# Nanobody edits against a large polyvalent protein associated domain

The target is a large polyvalent protein associated domain-containing protein from Pseudomonadota.

Target sequence: MATKHFTCAETAKLVRKALKESFPDIKFSVKSSNYSGEASIRLKWIDGPNFKQIKPISKCFKSSYFDGSIDYKGSIYHIMQGQIVRFGADFVLHHRDYSYAAIQKAIDAVYRRFESSFKSIGADKPTLSDYNSGSLWGIRLDGMHDPVHLQVDVFLMKHNDRLNFNKSITAASVIVTHDDGYSRTNGSGISAVPNDL

Starting nanobody, numbered sequentially along the chain: ELQLVESGGGLVQAGGSLTVSCAASGFPLYSYATGWSRQAPGKERELVAAIEQPDYTSYADTVKGRFTISRDNAKNTLYLQMNSLKPEDTAMYYCAKLDVWGPAESDYWGQGTQVTVSG

Backbone model:
Amino acid sequence: MATKHFTCAETAKLVRKALKESFPDIKFSVKSSNYSGEASIRLKWIDGPNFKQIKPISKCFKSSYFDGSIDYKGSIYHIMQGQIVRFGADFVLHHRDYSYAAIQKAIDAVYRRFESSFKSIGADKPTLSDYNSGSLWGIRLDGMHDPVHLQVDVFLMKHNDRLNFNKSITAASVIVTHDDGYSRTNGSGISAVPNDL
Amino acid sequence: ELQLVESGGGLVQAGGSLTVSCAASGFPLYSYATGWSRQAPGKERELVAAIEQPDYTSYADTVKGRFTISRDNAKNTLYLQMNSLKPEDTAMYYCAKLDVWGPAESDYWGQGTQVTVSG
């Protein structure tokens, strides 16, 4: 059976469709790039879903390649509607921006959680201006490993406004297999270790 | 001012290991997609490893299982641990700030550090 090949641009179109199906109210920028030996998809959005919600959808479309020169380990390949396919992106890269409202919410939450620690070192509640200037990289609360700026970033990264997602028909039609030379599914599920995140 | 300075390259025997480092200044590594690209003589530059928020890593298939990307946020330094090196890994290795907003041509990278694998 012949393998169907997708270009990087065609793969980006599938990613865009899958994301729209899962998060119809979120505007995604999905751009393909074929630059000097790199085929990548660059995905951007503001606020909305967190990385744990996005990566299972977007990483379905990372290309697989059989490397016969290594012969130790099979390659990952994809099945769509009973047909073997090859997607055209070597990397799927993500960037999530945050609105000022989201940043303020994160600051408020960090301050509320560590209020006594801020008071112990005589630090005022951080402002949005403090965050934007980068001054919070210079503030460490007693007993805390990471600076305040990173504490705010960790909150932002996890936050999703309790947004739930719809199951994407497009993403669900992609069966990711891990062909290690010993096992293979017939399209009923993932047969091996999940892809690295 | 944004700066990426690679170090740690050198000559190593096939099957050996090497760690290259990238000191970043002018931006926090944690906040951006960053990675390592390489360019062998007569070949195009290729991205081999990337790290994104929070600590998601990805690798080109040719290096997966042998190379490990990591970062130290306190030192603002990016690392690439390279194990089981092959002569095909011989290349100039560049640290990169990956500009997801723009085309790949907008990525920033340093001057590179040479890794040569003999054998």
């Amino acid at each position: 059976m012949a393998t169907k090949h997708f270009t990087c641009a065609e793969t980006a179109k599938l990613v865009r469709k899958a994301l729209k199906e899962s998060f119809p109210d979120i505007k995604f920028s999905v751009k393909s790039s074929n630059y000097s030996g790199e085929a990548s998809i660059r995905l951007k959005w503001i606020d909305g879903p967190n990385f744990k919600q996005i990566k299972p959808i977007s990483k379905c479309f990372k290309s697989s390649y059989f490397d016969g020169s290594i012969d130790y380990k099979g390659s990952i390949y994809h099945i769509m509607q009973g047909q073997i396919v090859r997607f055209g992106a070597d990397f799927v890269l993500h960037h999530r921006d945050y609105s000022y409202a989201a940043i303020q919410k994160a600051i408020d939450a960090v301050y509320r959680r560590f209020e006594s620690s801020f008071k112990s070192i005589g630090a005022d509640k951080p402002t949005l201006s403090d965050y934007n200037s980068g001054s919070l990289w210079g503030i460490r609360l007693d007993g805390m490993h990471d600076p305040v700026h990173l504490q705010v970033d960790v909150f932002l990264m996890k936050h999703n406004d309790r947004l739930n997602f719809n199951k994407s028909i497009t993403a669900a039609s992609v069966i990711v297999t891990h062909d290690d030379g010993y096992s293979r599914t017939n399209g009923s599920g993932i047969s091996a270790v999940p892809n690295d995140l | 001012e944004l700066q990426l300075v690679e170090s740690g390259g050198g000559l190593v025997q096939a099957g050996g290991s090497l760690t290259v480092s990238c000191a970043a200044s002018g931006f926090p590594l944690y906040s951006y997609a960053t990675g390592w690209s390489r360019q062998a003589p007569g070949k195009e530059r290729e991205l081999v490893a990337a790290i994104e928020q929070p600590d998601y890593t990805s690798y080109a298939d040719t290096v997966k299982g042998r190379f490990t990307i990591s970062r130290d946020n306190a030192k603002n330094t990016l690392y690439l641990q390279m194990n089981s090196l092959k002569p095909e890994d011989t290349a100039m290795y560049y640290c990169a700030k990956l500009d997801v907003w723009g085309p790949a041509e907008s990525d920033y990278w340093g001057q590179g550090t040479q890794v040569t694998v003999s054998g």

All structures and binding changes here are computed predictions, not measurements.

## 1. E52L

Q: True or false: E52L, in the binder's CDR2, would outperform the starting sequence in binding the target.

A: False, it is predicted to underperform badly. Binder E52 forms a salt bridge with target K55, rests against L93 and H94, and hydrogen-bonds to both the backbone and side chain of H94. Leucine's side chain can make none of those polar bonds, which may be why the mutant has no reliable pose.

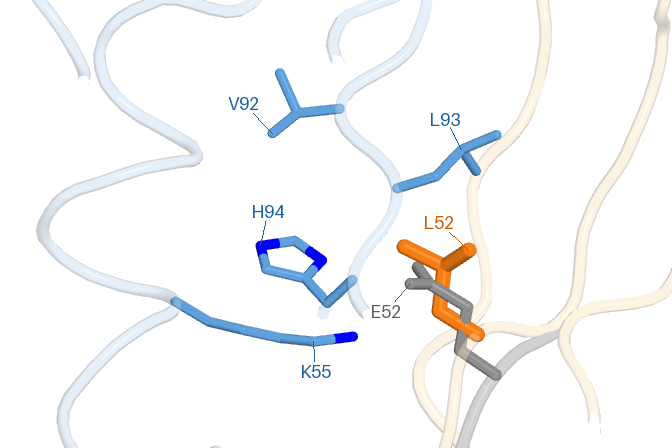
E52L laid onto the earlier pose, with the old side chain gray, the new one orange, and target K55, V92, L93 and H94 blue. The close-ups each come from a single predicted structure, whose polar contacts are dashed; the discussion ignores those that don't recur across predictions.

## 2. S58I

Q: Real talk, is S58I in CDR2 bad news for binding?

A: Yes, predicted binding suffers. The binder's small serine lies against target F91, on a strand. Isoleucine might seem a natural partner for an aromatic ring, but the mutant cannot be placed with confidence. Its branched side chain may need more room than the site offers.

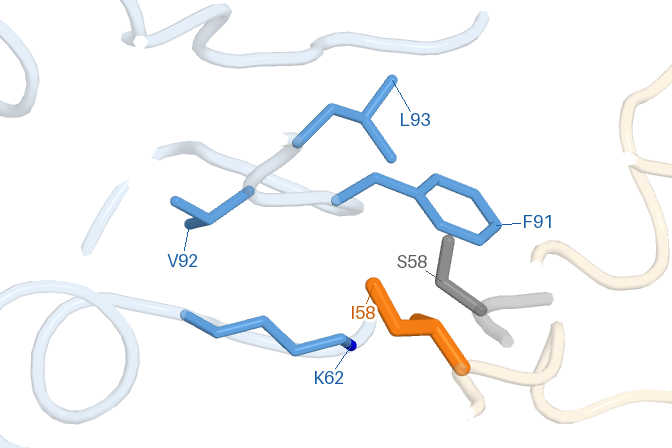
S58I beside target K62, F91, V92 and L93.

## 3. Y30K

Q: Statement: Y30K, in CDR1, would impair recognition of the target. True?

A: True, modelled recognition is impaired. Binder Y30 touches target L150 and D153, while lysine keeps L150 and forms a salt bridge with target D146. The pose shifts, however: binder D61 loses its salt bridge to target K62 and approaches the like-charged D90, and binder E44 and P54 lose contacts too. These costs may outweigh the new charge pair.

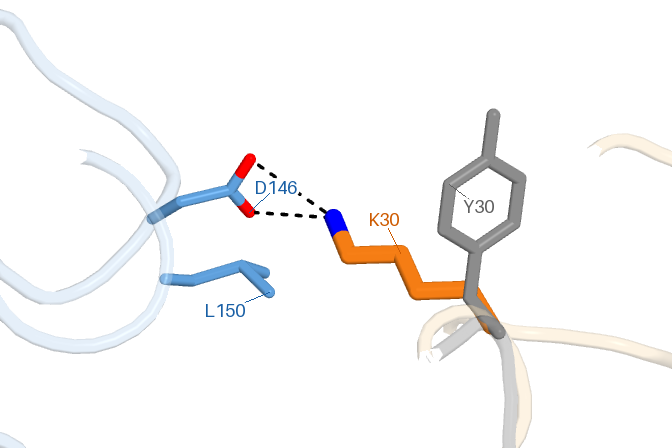
Y30K near target D146 and L150, with the old binder laid onto the new pose.

## 4. E52W

Q: True or false: the E52W mutant would bind better than the parent sequence.

A: False, it is expected to fall far short, and no dependable pose emerges. Tryptophan offers a broad ring but removes the carboxylate that engages target K55 and H94. As with leucine, hydrophobic surface seems a poor substitute for those bonds.

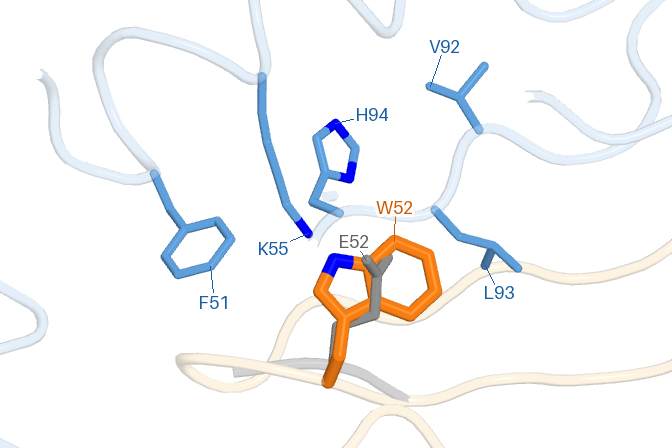
E52W laid onto the earlier pose, among target F51, K55, L93 and H94.

## 5. Y56W and S58W

Q: Are Y56W and S58W, together in CDR2, bad news for binding?

A: Yes, predicted binding suffers greatly. In the parent sequence, Y56 leans on the target helix at F51 and K55, and binder S58 meets target F91. The mutant's placement is uncertain. Two tryptophans may crowd this surface, though their effects cannot be separated.

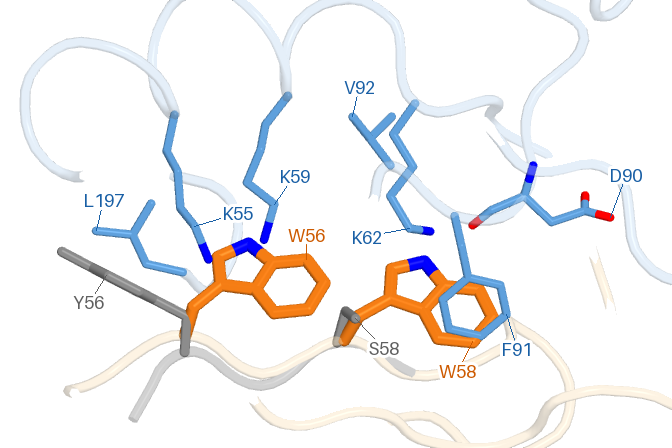
Y56W and S58W laid onto the earlier pose, near target K55, K59, K62 and F91.

## 6. Y56R

Q: Statement: Y56R would impair recognition of the target. True?

A: True, computed recognition is severely impaired, with no trustworthy pose. The edit removes the ring lying against target F51 and K55 and brings a positive charge toward that lysine. Lost packing and charge repulsion could both contribute.

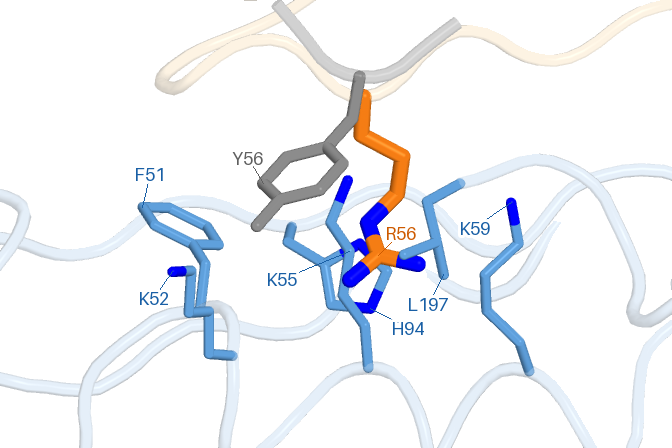
Y56R laid onto the earlier pose, facing target F51, K52, K55 and K59.

## 7. E52D and V100M

Q: True or false: E52D in CDR2 with V100M in CDR3 would outperform the parent sequence.

A: True, the pair is predicted to bind better, and both edits are carried forward. The shorter binder D52 gives up the salt bridge with target K55 but still hydrogen-bonds to the backbone and side chain of H94. Binder M100 retains valine's contacts with target R42 and H95 and also reaches L93 and H94, plausibly because its long, flexible side chain can lie along the strand.

The pose shifts too. The backbone of binder S31 bonds to target H95, binder P54 moves from target M157 to F51, and binder E44 and D61 lose polar contacts. This mutant alone cannot assign the gain to either edit.

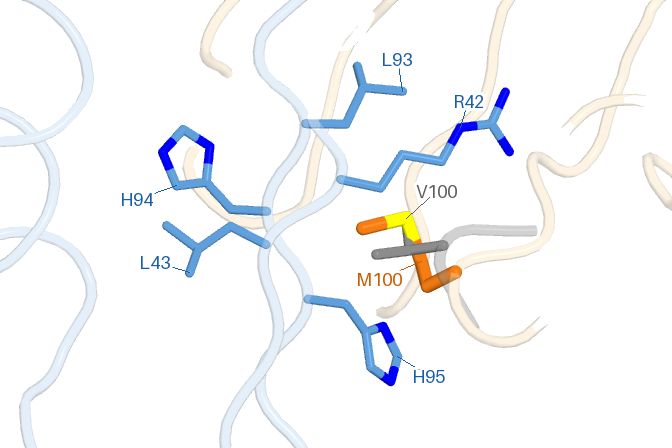
V100M beside target R42, L93, H94 and H95.

## 8. D52N and D99N

Q: Real talk, are D52N in CDR2 and D99N in CDR3 bad news for binding?

A: Yes, modelled binding drops sharply, and the pose becomes unreliable. Each edit swaps an acid for a neutral amide of similar size. Binder D52 hydrogen-bonds to target H94, whereas binder D99 holds target R42 through its own backbone, which asparagine retains. Altered bonding at H94 or weaker attraction to the positive R42 could be responsible.

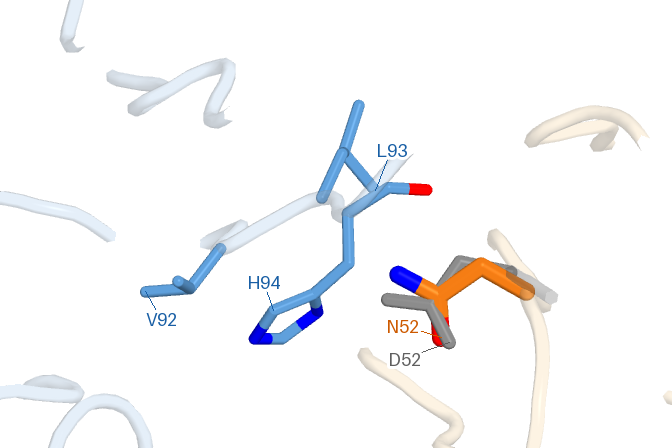
D52N laid onto the earlier pose, next to target V92, L93 and H94.

## 9. Q53V and T57N

Q: Statement: Q53V and T57N, both in CDR2, would impair recognition. True?

A: True, the predicted loss is large. Binder Q53 touches target F51 and hydrogen-bonds to the backbone of R96. Valine keeps F51 and adds target M157, but loses the bond. Binder T57 has a backbone hydrogen bond to target K62, while asparagine there makes no lasting contact. Either missing bond could matter.

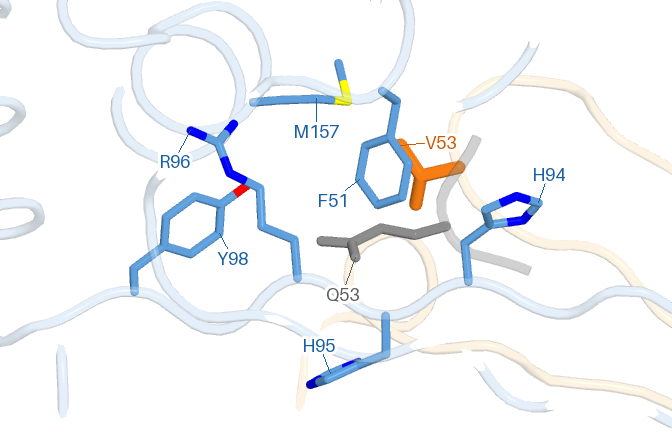
Q53V among target F51, H95, R96 and M157.

## 10. A50D and L98I

Q: True or false: A50D in CDR2 with L98I in CDR3 would outperform the parent sequence.

A: False, the mutant is expected to bind far worse and finds no convincing pose. Binder A50 sits against target F91, and binder L98 against target L93. Isoleucine preserves hydrophobic character, while aspartate puts a charge against a nonpolar ring. That makes A50D the likelier cause, though the pair does not isolate it.

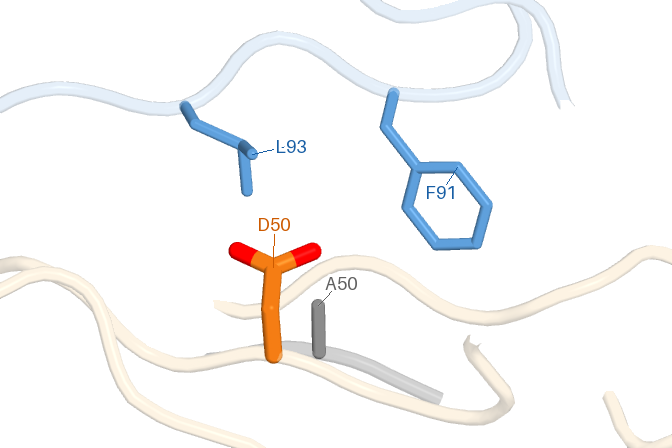
A50D beside target F91 and L93.

## 11. Y30R

Q: Is Y30R in CDR1 bad news for binding?

A: No, good news: predicted binding rises, and R30 joins the parent sequence. Tyrosine touches target W137, L150 and D153, hydrogen-bonding to the last, while arginine keeps only W137. Binder Q53 gains packing and a hydrogen bond with target H95, and binder P54 reaches target H94, although binder P28 and Y32 lose contacts.

The benefit may therefore come from how CDR2 settles against the strand. Positive charge alone is an unlikely explanation, since lysine here fares worse in the starting sequence.

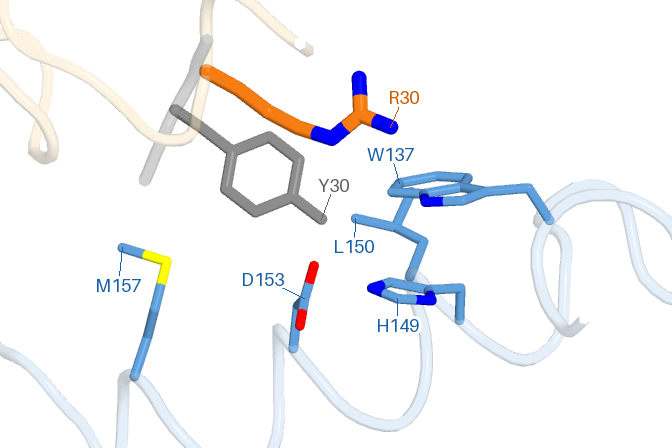
Y30R near target W137, L150 and D153.

## 12. Y56D

Q: Statement: Y56D in CDR2 would impair recognition of the target. True?

A: True, computed recognition is impaired. Binder Y56 rests on target K55 and H94. Aspartate forms salt bridges with target K55 and K59, and binder D52 gains one with K55. Yet position 56 no longer touches H94, and binder Q53 and P54 lose packing against the same strand. Exposed salt bridges compete with water and may not repay the loss of the ring.

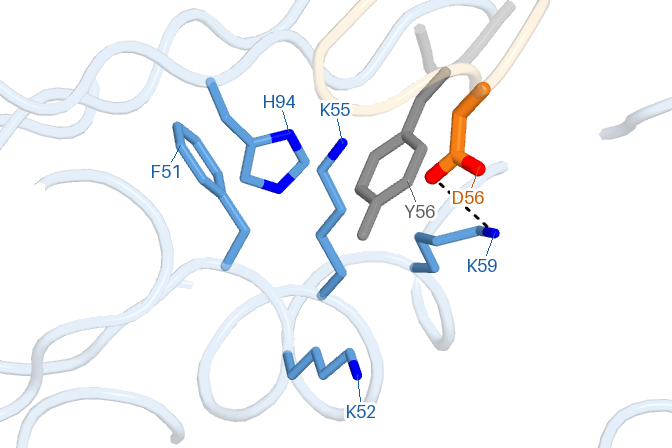
Y56D facing target F51, K55, K59 and H94.

## 13. P54W and A104W

Q: True or false: P54W in CDR2 with A104W in CDR3 would bind better than the parent sequence.

A: False, predicted binding is much poorer, with no well-defined pose. Binder P54 fits against target F51 and H94, while binder A104 only grazes target S33 and R42. Either tryptophan may be too bulky, and removing proline may also loosen CDR2.

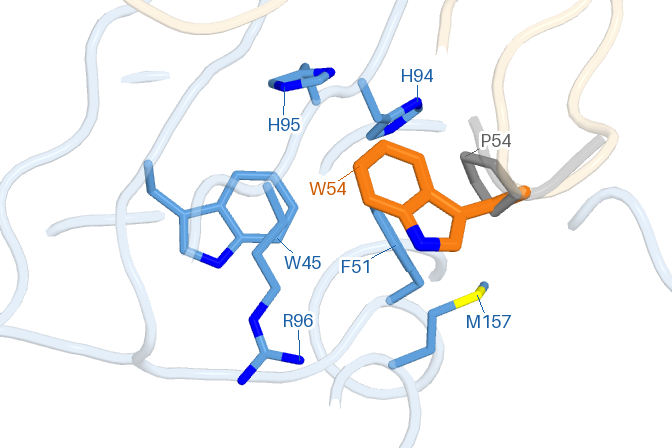
P54W laid onto the earlier pose, among target F51, H94, R96 and M157.

## 14. D55G

Q: Real talk, is D55G in CDR2 bad news for binding?

A: No, modelled binding improves, and G55 is carried forward. Neither residue makes a persistent contact with the target, so contacts do not explain the gain. Glycine tolerates backbone angles that other residues resist and might ease the loop's turn, but that is conjecture.

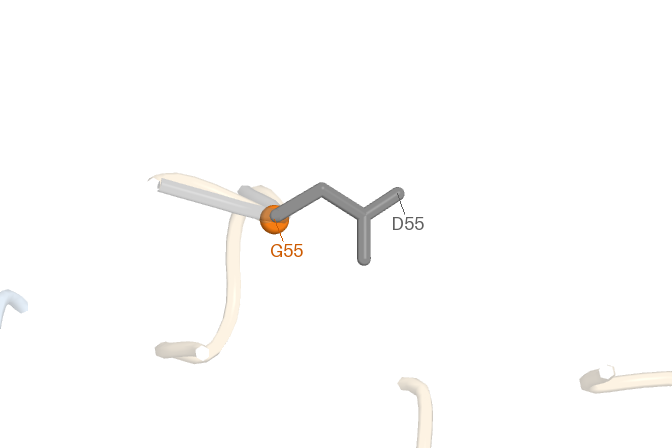
D55G, with no target residue close enough to be drawn.

## 15. D52E

Q: Statement: D52E, restoring the starting residue, would impair recognition. True?

A: True, recognition is predicted to weaken. Both acids touch target L93 and H94 and hydrogen-bond to H94. With glutamate the pose shifts, and binder P54, Y56 and T57 lose contacts with target H94, F51 and K62, respectively. This isolates a preference for aspartate in this sequence, perhaps because its shorter reach lets the neighbouring residues sit closer.

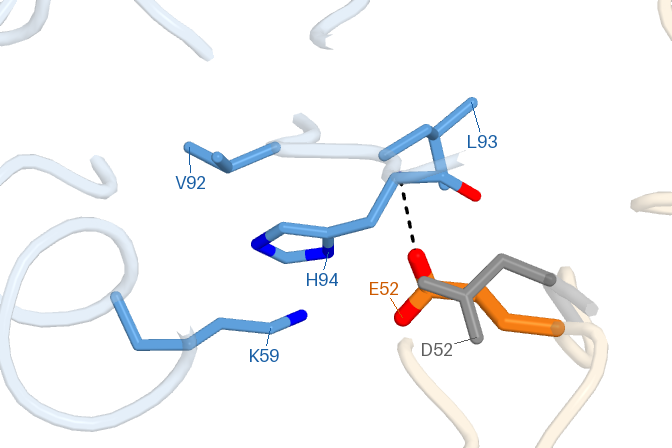
D52E beside target K59, V92, L93 and H94.

## 16. L98I

Q: True or false: L98I alone, in CDR3, would outperform the parent sequence.

A: False, the two roughly tie in predicted binding, and leucine stays. Binder L98 brushes target R42 and L93, while isoleucine settles against L93 without clear benefit. This tolerance adds to the suspicion that A50D drives the loss in mutant 10.

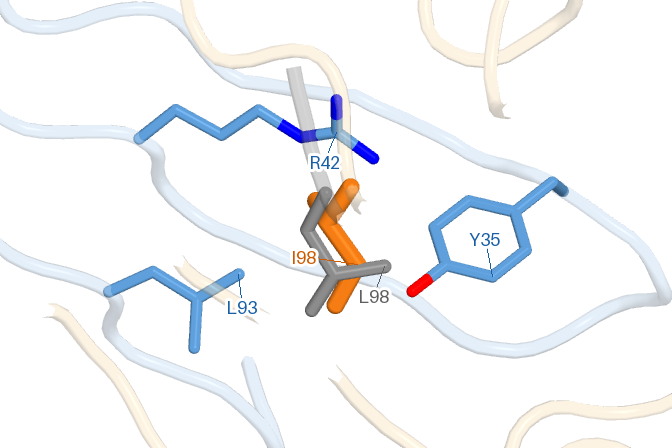
L98I near target Y35, R42 and L93.

## 17. Q53N and E105D

Q: Are Q53N in CDR2 and E105D in CDR3 bad news for binding?

A: Yes, computed binding suffers heavily. Each side chain shortens by one carbon. Binder N53 keeps contact with target H95 and the R96 backbone, and adds a backbone-to-backbone bond with H94, but leaves F51. Binder D105 loses glutamate's contact with target Y35, and binder S58 loses its hydrogen bond to target K62. Reach may matter at either edited position.

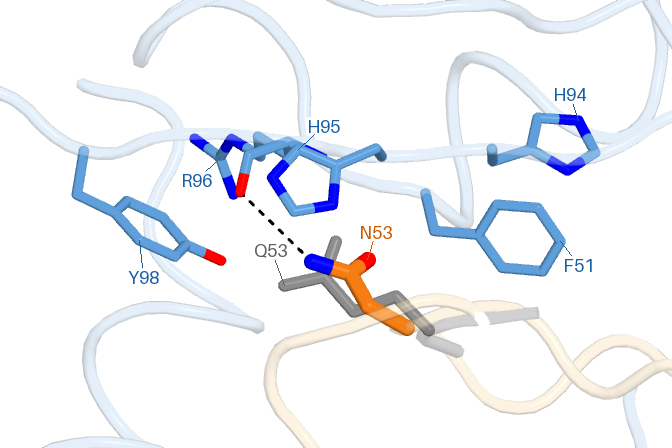
Q53N among target F51, H94, H95 and R96.

## What this target wants from a binder

The best design in the series carries Y30R, E52D, D55G and V100M. It has a confidently modelled interface and is predicted to bind far better than the start.

Final sequence: ELQLVESGGGLVQAGGSLTVSCAASGFPLRSYATGWSRQAPGKERELVAAIDQPGYTSYADTVKGRFTISRDNAKNTLYLQMNSLKPEDTAMYYCAKLDMWGPAESDYWGQGTQVTVSG

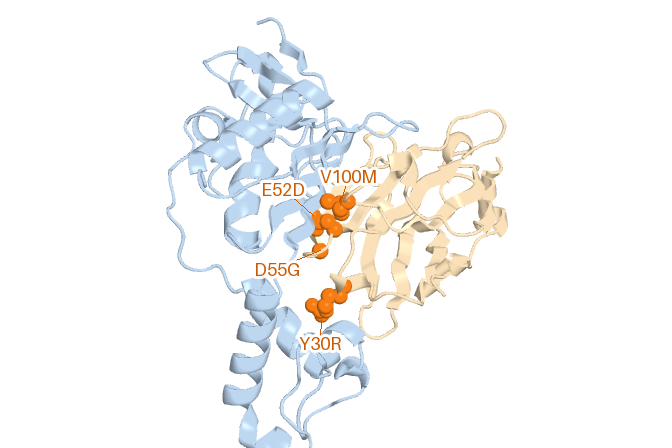
The final complex, with the target pale blue, the binder pale orange, and side chains that differ from the start as orange spheres.

The predictions favor a binder whose CDR2 fits closely against the target strand from F91 to R96 and the helix bearing F51 and K55. They prefer a short acid at binder position 52 to hydrogen-bond with target H94. Around it they favor keeping glutamine at 53 for its reach and hydrogen bonding, proline at 54 and tyrosine at 56 for packing, and small residues at 50 and 58 against target F91. The evidence for 50, 53 and 54 comes only from paired edits. Arginine at 30 and glycine at 55 each help, possibly indirectly.

In CDR3, the flexible M100 spans target R42 and L93 to H95, though its own contribution is untested, and position 98 accepts leucine or isoleucine. Binder W101, against target K44 and H95, and binder D107, paired with target R42, also form part of the interface but are never varied.

The predictions argue against hydrophobic replacements at 52, either charge at 56, added bulk at 58 and probably an acid at 50. They also disfavor gaining a salt bridge at the expense of the surrounding fit.